# A nanobody against an XRE-family transcriptional regulator

The target was a *Streptosporangium* transcriptional regulator with an XRE-family helix-turn-helix domain.

Target sequence, possibly a single domain: MTHLMKRLDEHRRSQGITLVVVAGQLGTYKSTLSKWSSGSDSPLFHRAVAYASAVNARIVLPHQGRVLAEGLDIVDALPDLRRFVGAPYRRMAARVGLHYKTLETFEARTGPRYLSTVEMYAAGLGLSLGMLPAVELAVAP

Starting nanobody, numbered sequentially like the target: QVQLQESGGGLVQAGGSLRLSCAASGSISSFYIMTWYRQAPGKQREWVATMLIGYPPKYASSVEGRFTLSRDNAKNTVYLQMNSLKPEDTAVYYCNLIQRARKYWGQGTQVTVSS

The two are predicted to dock like this:
């Protein structure tokens, strides 16, 4: 459940980007970012997306070699996908060891979600969040 | 917030082909479900085909093998290639988009297949 932030930290290092730069861009401390990468704390999902952007990466929801959704769109995509495939809450909750009301509350709420909650919902559908390098900007001739 | 524009309808002889387009504009999610429906005069609206990236497209049995969905993500456009058209395919064709728990409809495009 915390492996995504560790992968983003590894990607950051491969890009030569310091935690000071990322912390500055996100308006937070290096210690907070370290807690995300170690798994001792889960960021709000939009902050994980901001971290990915700061290190030239995208958070994605992959399936069958395709990207179903990316970035902040993932939060709303997951309930629409559950309804499309016809997955009942109880089956999803049993798959990940949650009470079904946790999933129901996820769909009913507006506003931010923790990364850990988004990961758990995706796992209920048999999916995992991933990361890809940022898409190169299109250059028009 | 989302506008859908169907195009590509018209009059065609039986056995011919048409390609319908549904272009989405506005605040488009990276994730959406696009569905084609059709409605002939005096009949109920009928499901035709559904597209979700990462999943095989699905078709009504009446059109399977003759109609093909495709998608251009860069243009937020879904296409319905209609081959081997029959007079019973005559209808107004509507596209529907689902994103962020909301449904959006286009205005429809007329397809008329003459014998």
């Amino acid at each position: 459940m915390t492996h995504l932030m560790k992968r983003l930290d590894e990607h950051r290092r491969s890009q030569g980007i310091t935690l000071v730069v990322v912390a500055g861009q996100l308006g937070t401390y290096k210690s907070t970012l370290s807690k995300w990468s170690s798994g001792s704390d889960s960021p709000l999902f939009h902050r994980a997306v901001a971290y990915a952007s700061a290190v030239n990466a995208r958070i994605v929801l992959p399936h069958q070699g395709r990207v179903l959704a990316e970035g902040l769109d993932i939060v709303d995509a997951l309930p629409d996908l559950r309804r499309f495939v016809g997955a009942p809450y109880r089956r999803m909750a049993a798959r990940v060891g949650l009470h079904y009301k946790t999933l129901e509350t996820f769909e009913a709420r507006t506003g931010p979600r923790y990364l850990s909650t988004v990961e758990m919902y995706a796992a209920g559908l048999g999916l995992s969040l991933g990361m890809l390098p940022a898409v190169e900007l299109a250059v028009a001739p | 917030q989302v506008q859908l524009q169907e195009s590509g309808g018209g009059l065609v002889q039986a056995g011919g082909s048409l390609r319908l387009s549904c272009a989405a504009s506005g605040s488009i999610s990276s994730f959406y479900i696009m569905t084609w429906y059709r409605q002939a005069p005096g009949k109920q609206r009928e499901w035709v085909a559904t597209m979700l990236i990462g999943y095989p497209p699905k078709y009504a049995s009446s059109v399977e093998g003759r109609f093909t969905l495709s998608r251009d993500n860069a243009k937020n456009t879904v296409y319905l290639q209609m081959n081997s058209l029959k007079p019973e395919d005559t209808a107004v064709y509507y596209c529907n988009l689902i994103q962020r728990a909301r449904k959006y409809w286009g205005q429809g495009t007329q397809v008329t297949v003459s014998s």

All structures and binding effects described here were computed, not measured.

## CDR1 and CDR2 at the target's helices and strand

We began with Leu52Ala, in the binder's CDR2, where leucine rested against the target's Phe84. Predicted binding was essentially unchanged. Alanine still reached Phe84, and the binder's Lys58 now met it too, so leucine's bulk seemed dispensable. The starting design remained the running best.

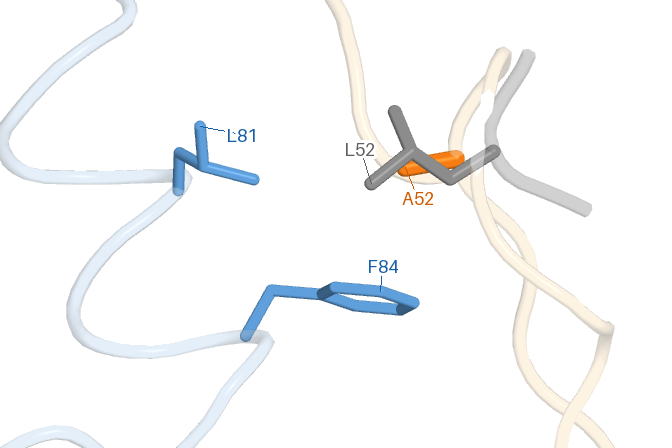
Leu52Ala is shown beside target Leu81 and Phe84, with the old side chain gray, the new one orange and target residues blue. These views use one predicted model apiece and draw its polar contacts as dashes; a bond that most other predictions lack is treated as absent in the text.

Next came Phe31Leu + Ala101Thr. In CDR1, Phe31 lay against the target's Leu68, Ala69, Ala77, Asp80 and Leu81, while in CDR3 the backbone of Ala101 hydrogen-bonded to Asp80. The calculation strongly disfavored the pair, and no reliable binding arrangement emerged. Leucine may have underfilled the ring's space, though threonine could also have been responsible.

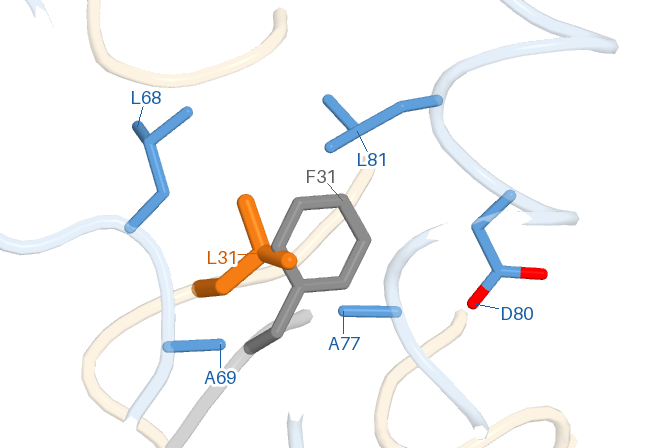
Phe31Leu is shown among target Leu68, Ala69, Ala77, Asp80 and Leu81.

In Ser30Leu + Ile53Arg, the serine had hydrogen-bonded to the target's Asp73 and Glu70 backbone, and the isoleucine had leaned on its Arg66. Predicted binding was stronger, and this became the running best. Leu30 lay along target Val67, Leu68 and Ala69, and Arg53 hydrogen-bonded to the Val67 backbone. The binder's Lys58 also reached Phe84. Together these gains apparently outweighed placing Arg53 near the like-charged Arg66 and losing CDR3's backbone bonds to Asp80.

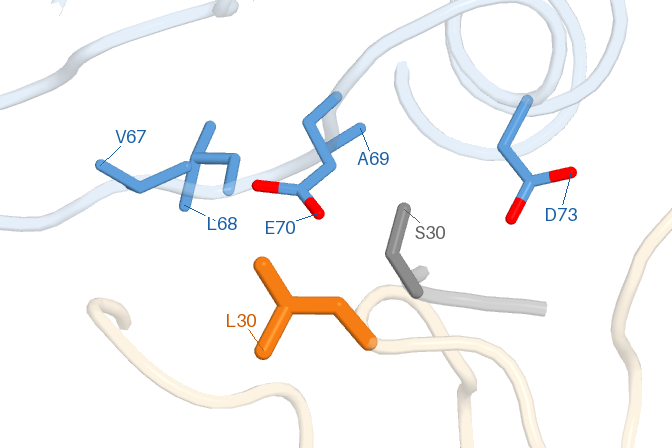
Ser30Leu is shown with target Val67, Leu68, Ala69, Glu70 and Asp73.

## The target's acidic and hydrophobic patches

Leu52Val + Arg100Phe altered the binder's Leu52, on target Phe84, and its Arg100, which formed a salt bridge with target Asp73. This was predicted to impair binding severely. The nanobody could not be placed with confidence. Losing the charge pair was a plausible cause, although valine was not tested alone.

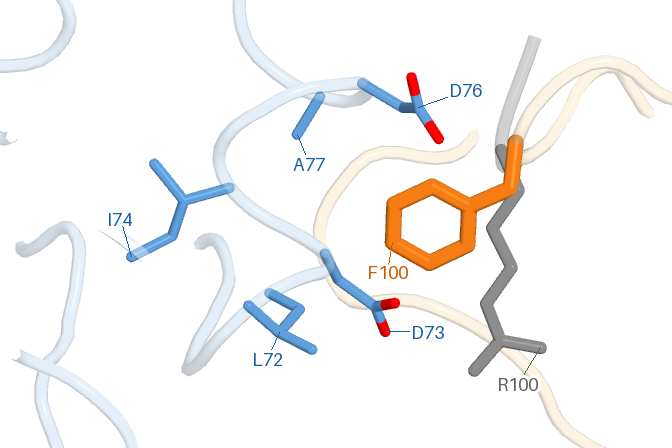
Arg100Phe is laid onto the earlier design's pose near target Asp73, Asp76 and Ala77.

With Leu30Val + Tyr55Val, we come to the binder's Tyr55, which nestled among target His63, Leu68, Leu81, Phe84 and Val85, while Leu30 covered the strand from Val67 to Ala69. Predicted binding was far weaker, with no dependable model of the complex. Both side chains had shrunk, probably leaving hydrophobic surface uncovered.

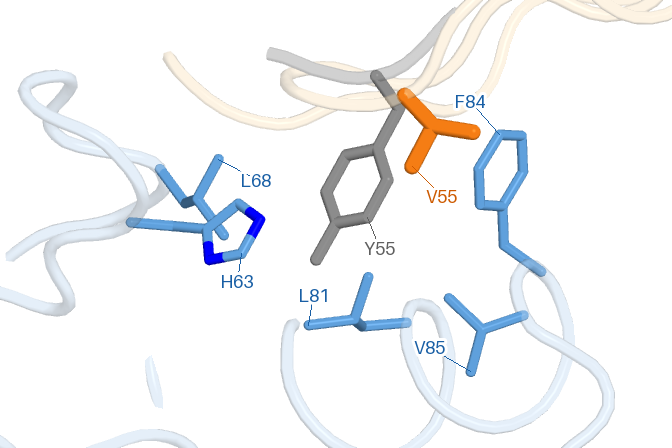
Tyr55Val is laid onto the earlier design's pose among target His63, Leu68, Leu81, Phe84 and Val85.

Tyr55Gln + Ala101Thr replaced the same ring, along with an alanine that now only grazed the target's Asp76 and Asp80. The design was heavily disfavored by the calculation, and its position on the target was uncertain. Polar glutamine seemed ill suited to a largely nonpolar pocket, but threonine again clouded the attribution.

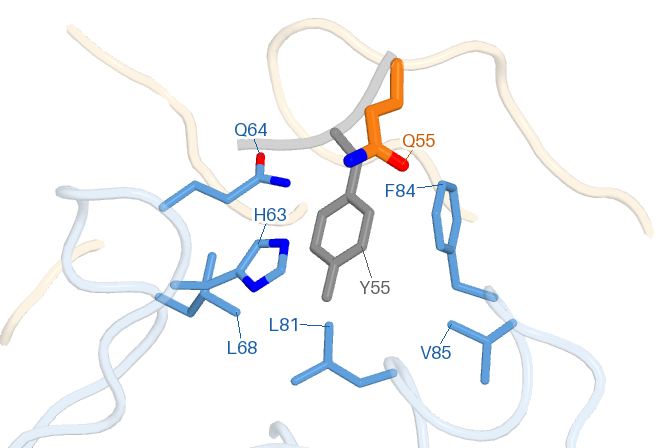
Tyr55Gln is shown with target His63, Gln64, Leu68, Leu81, Phe84 and Val85.

In Ser29Gly + Gln99Asp, the binder's Ser29 had hydrogen-bonded to target Asp73, whereas Gln99 had no consistent partner. The pair was predicted to impair binding greatly, and it yielded no trustworthy complex. Glycine might have loosened CDR1, or the new aspartate might have been repelled by the target's acidic residues.

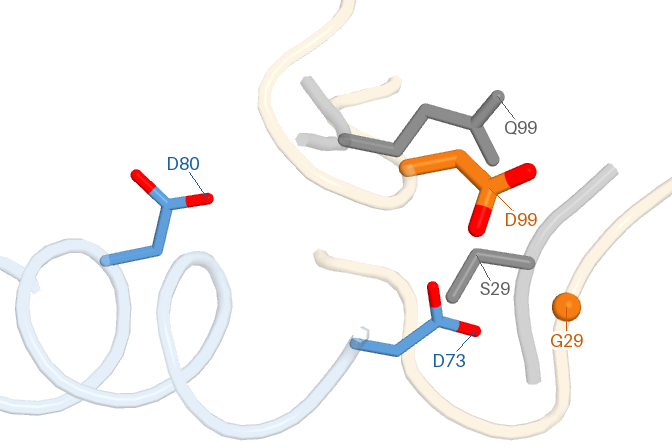
Ser29Gly + Gln99Asp is shown near target Asp73 and Asp80.

Pro56Asn changed a CDR2 residue that only brushed the target's Phe84. Predicted binding fell sharply. Asparagine brushed Phe84 just as lightly, so contacts did not explain the result. Proline restricts the backbone and may have held the loop in shape.

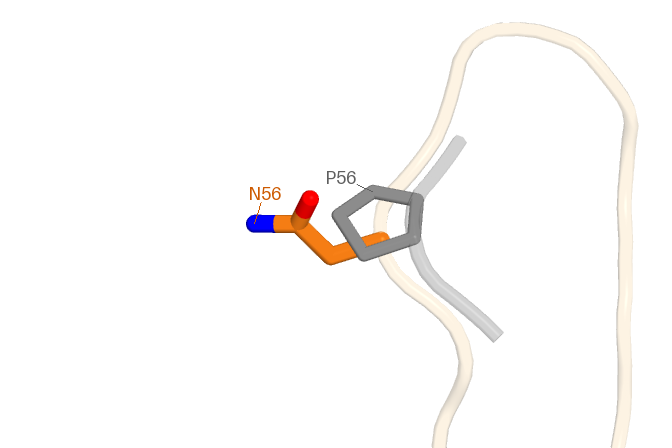
Pro56Asn is shown with no target residue close enough to be drawn.

Thr50Ile + Arg100Pro replaced a CDR2 threonine touching target Phe84 and the arginine paired with target Asp73. The calculation disfavored it by a wide margin and found no convincing placement. Proline could not form the salt bridge and may have bent CDR3, while isoleucine's share remained unknown.

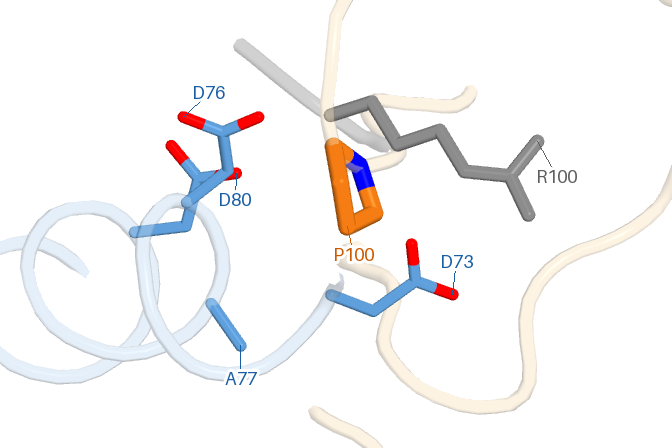
Arg100Pro is laid onto the earlier design's pose near target Asp73, Asp76, Ala77 and Asp80.

## The target's strand and the margins of the site

Leu30Thr + Arg53Ile revisited the leucine on target Val67 to Ala69 and the arginine bonded to the Val67 backbone. Predicted binding was much weaker. Thr30 only skimmed Leu68, Ala69 and Glu70, and Ile53 returned to Arg66 without that hydrogen bond. Relieving the charge repulsion apparently did not make up for a looser hold on the strand.

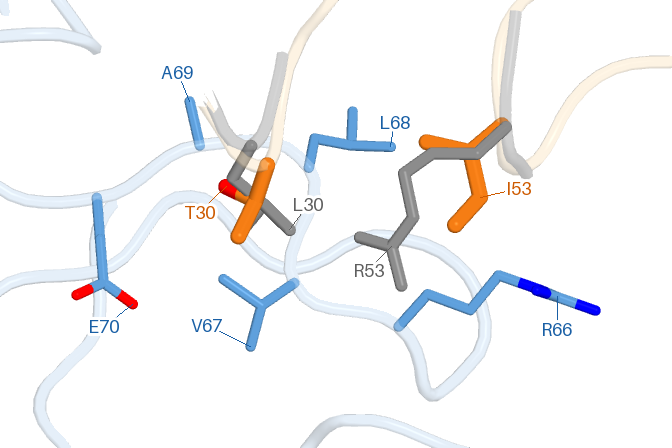
Leu30Thr + Arg53Ile is shown along the target from Arg66 to Glu70.

Leu52Phe put a ring where the binder's leucine met target Phe84. This single change was predicted to impair binding drastically, and the modelled arrangement became unreliable. Since alanine had been tolerated in the starting design, the likely problem was crowding.

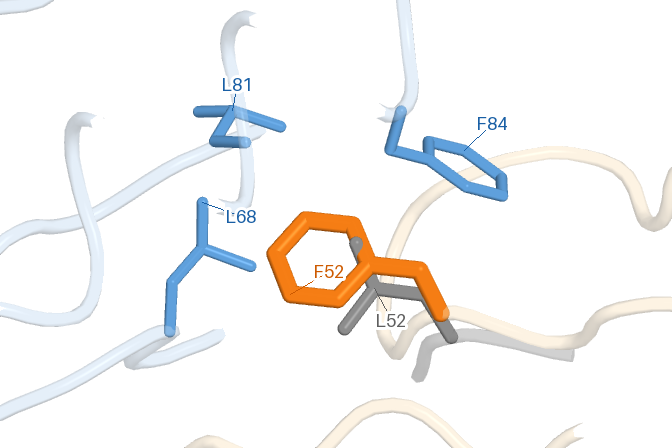
Leu52Phe is shown with target Leu68, Leu81 and Phe84.

Ala101Tyr enlarged the CDR3 residue at the edge of target Asp76 and Asp80. It was strongly disfavored by the calculation, with no credible docking. There may have been too little room for a ring against this helix.

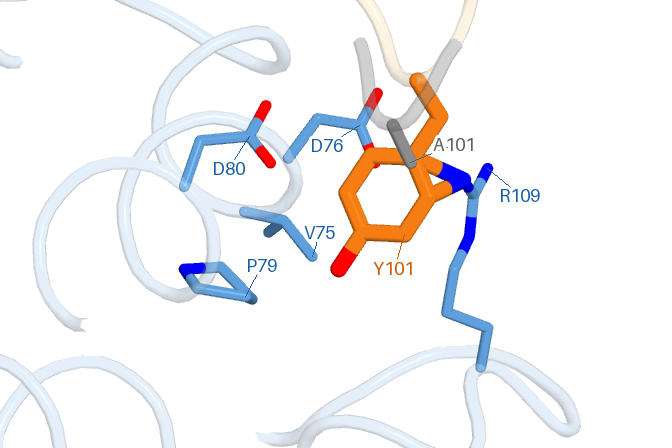
Ala101Tyr is shown near target Val75, Asp76, Pro79, Asp80 and Arg109.

Phe31Val + Leu52Val shortened both the ring between the target's strand and helix, from Leu68 across to Leu81, and the leucine on its Phe84. Predicted binding dropped steeply, and no placement was well supported. Losing Phe31's broad contact was the likelier cause, though valine's branching at 52 might also have mattered.

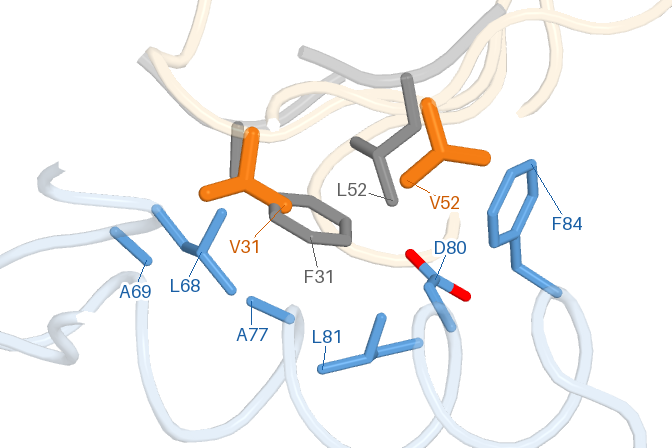
Phe31Val + Leu52Val is laid onto the earlier design's pose with target Leu68, Ala69, Ala77, Asp80, Leu81 and Phe84.

## Around the target's Asp80 and Phe84

Tyr55Phe removed the hydroxyl from the binder's ring amid target His63, Leu68, Leu81, Phe84 and Val85. The calculation favored it, making it the running best. Phenylalanine kept the same partners, while the binder's Leu30 lost touch with Ala69. The contacts did not explain the gain, but a ring without a polar group may have been easier to bury.

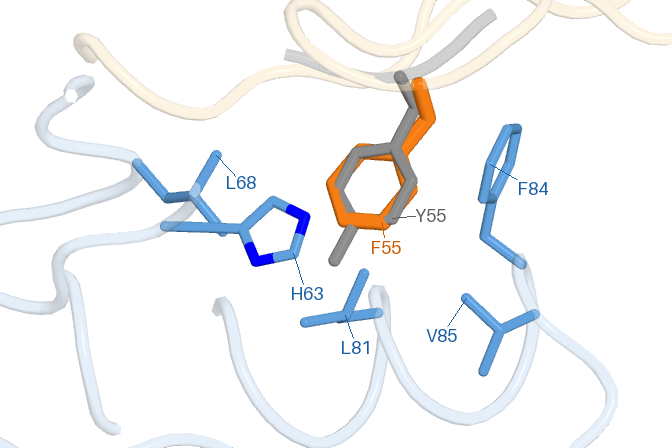
Tyr55Phe is shown among target His63, Leu68, Leu81, Phe84 and Val85.

Ile33Tyr + Ala101Val enlarged the CDR1 isoleucine on target Asp80 and Phe84, and the alanine now resting on target Asp76. Predicted binding was far weaker. Both kept their partners, the binder's backbone at 100 and 101 bonded to Asp80, and Leu30 regained Ala69. However, target Asp73 lost its hydrogen bond with Ser29 and its close packing with Arg100. The added bulk may have shifted the loops unfavorably.

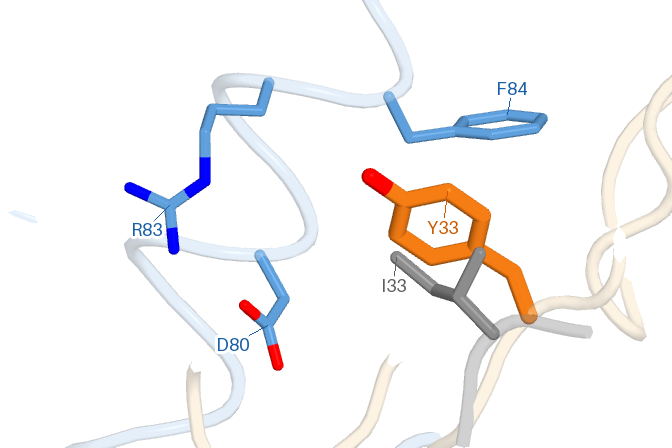
Ile33Tyr is shown beside target Asp80, Arg83 and Phe84.

Ile98Val trimmed a CDR3 residue in glancing contact with target Asp80. Predicted binding hardly moved, and the running best stayed in place. Valine made the same faint contact, suggesting that the missing methyl group had contributed little.

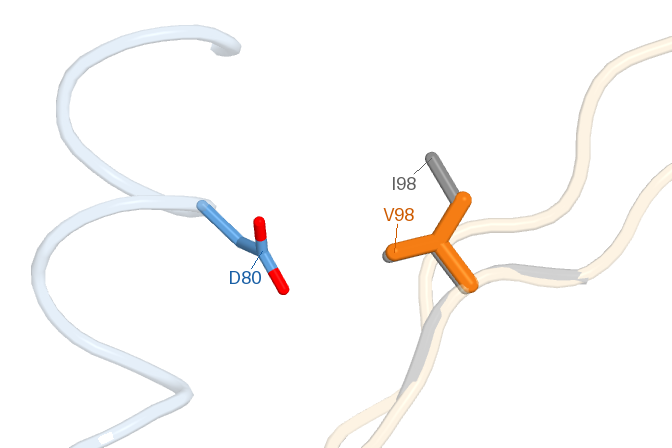
Ile98Val is shown near target Asp80.

Ser29Val + Thr50Lys replaced the serine hydrogen-bonded to target Asp73 and the threonine against target Phe84. The pair was predicted to improve binding and became the running best. Val29 scarcely reached Asp73, so that hydrogen bond appeared expendable. Lys50 stayed on Phe84, where its long aliphatic stem may have fitted better, but neither change was tested alone.

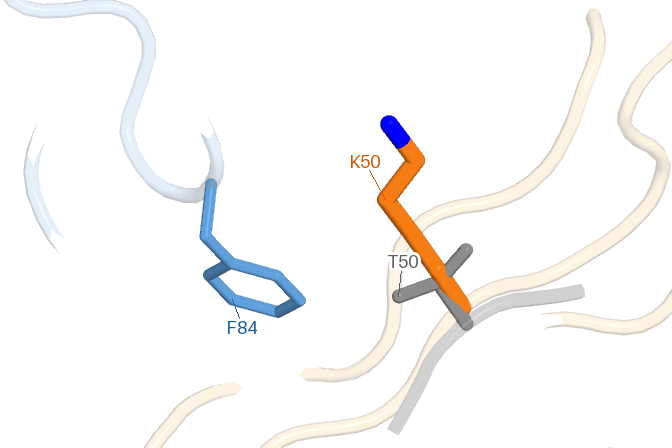
Thr50Lys is shown beside target Phe84.

## The interface as a whole

The best design overall carried Ser29Val + Ser30Leu + Thr50Lys + Ile53Arg + Tyr55Phe. Its predicted binding was far stronger than that of the start, and its interface was modelled with confidence.

Final sequence: QVQLQESGGGLVQAGGSLRLSCAASGSIVLFYIMTWYRQAPGKQREWVAKMLRGFPPKYASSVEGRFTLSRDNAKNTVYLQMNSLKPEDTAVYYCNLIQRARKYWGQGTQVTVSS

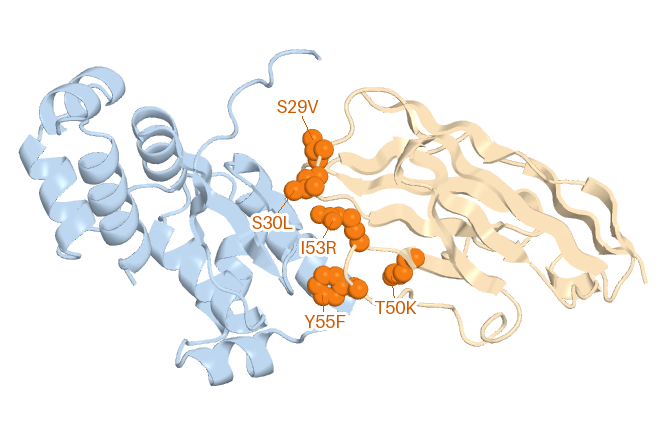
The whole final complex is shown with the target pale blue, the binder pale orange and side chains that differ from the start as orange spheres.

What did this target want? The predictions favored aromatic rings at binder positions 31 and 55, flanking the target's Leu68 and Leu81, with phenylalanine preferred to tyrosine at 55. They favored Leu30 and Arg53 together along the target's strand, and designs that kept Arg100 paired with its Asp73. The binder's Ile33, Lys50, Leu52 and Lys58 surrounded target Phe84, with Lys50 favored in combination with Val29.

The clearest things to avoid, according to the calculation, were a large ring at binder position 52 or 101 and replacing Pro56 with asparagine. Designs that gave up the ring at 31 or 55, lost Arg100, or put a branched residue at 101 were also disfavored, though always alongside another change.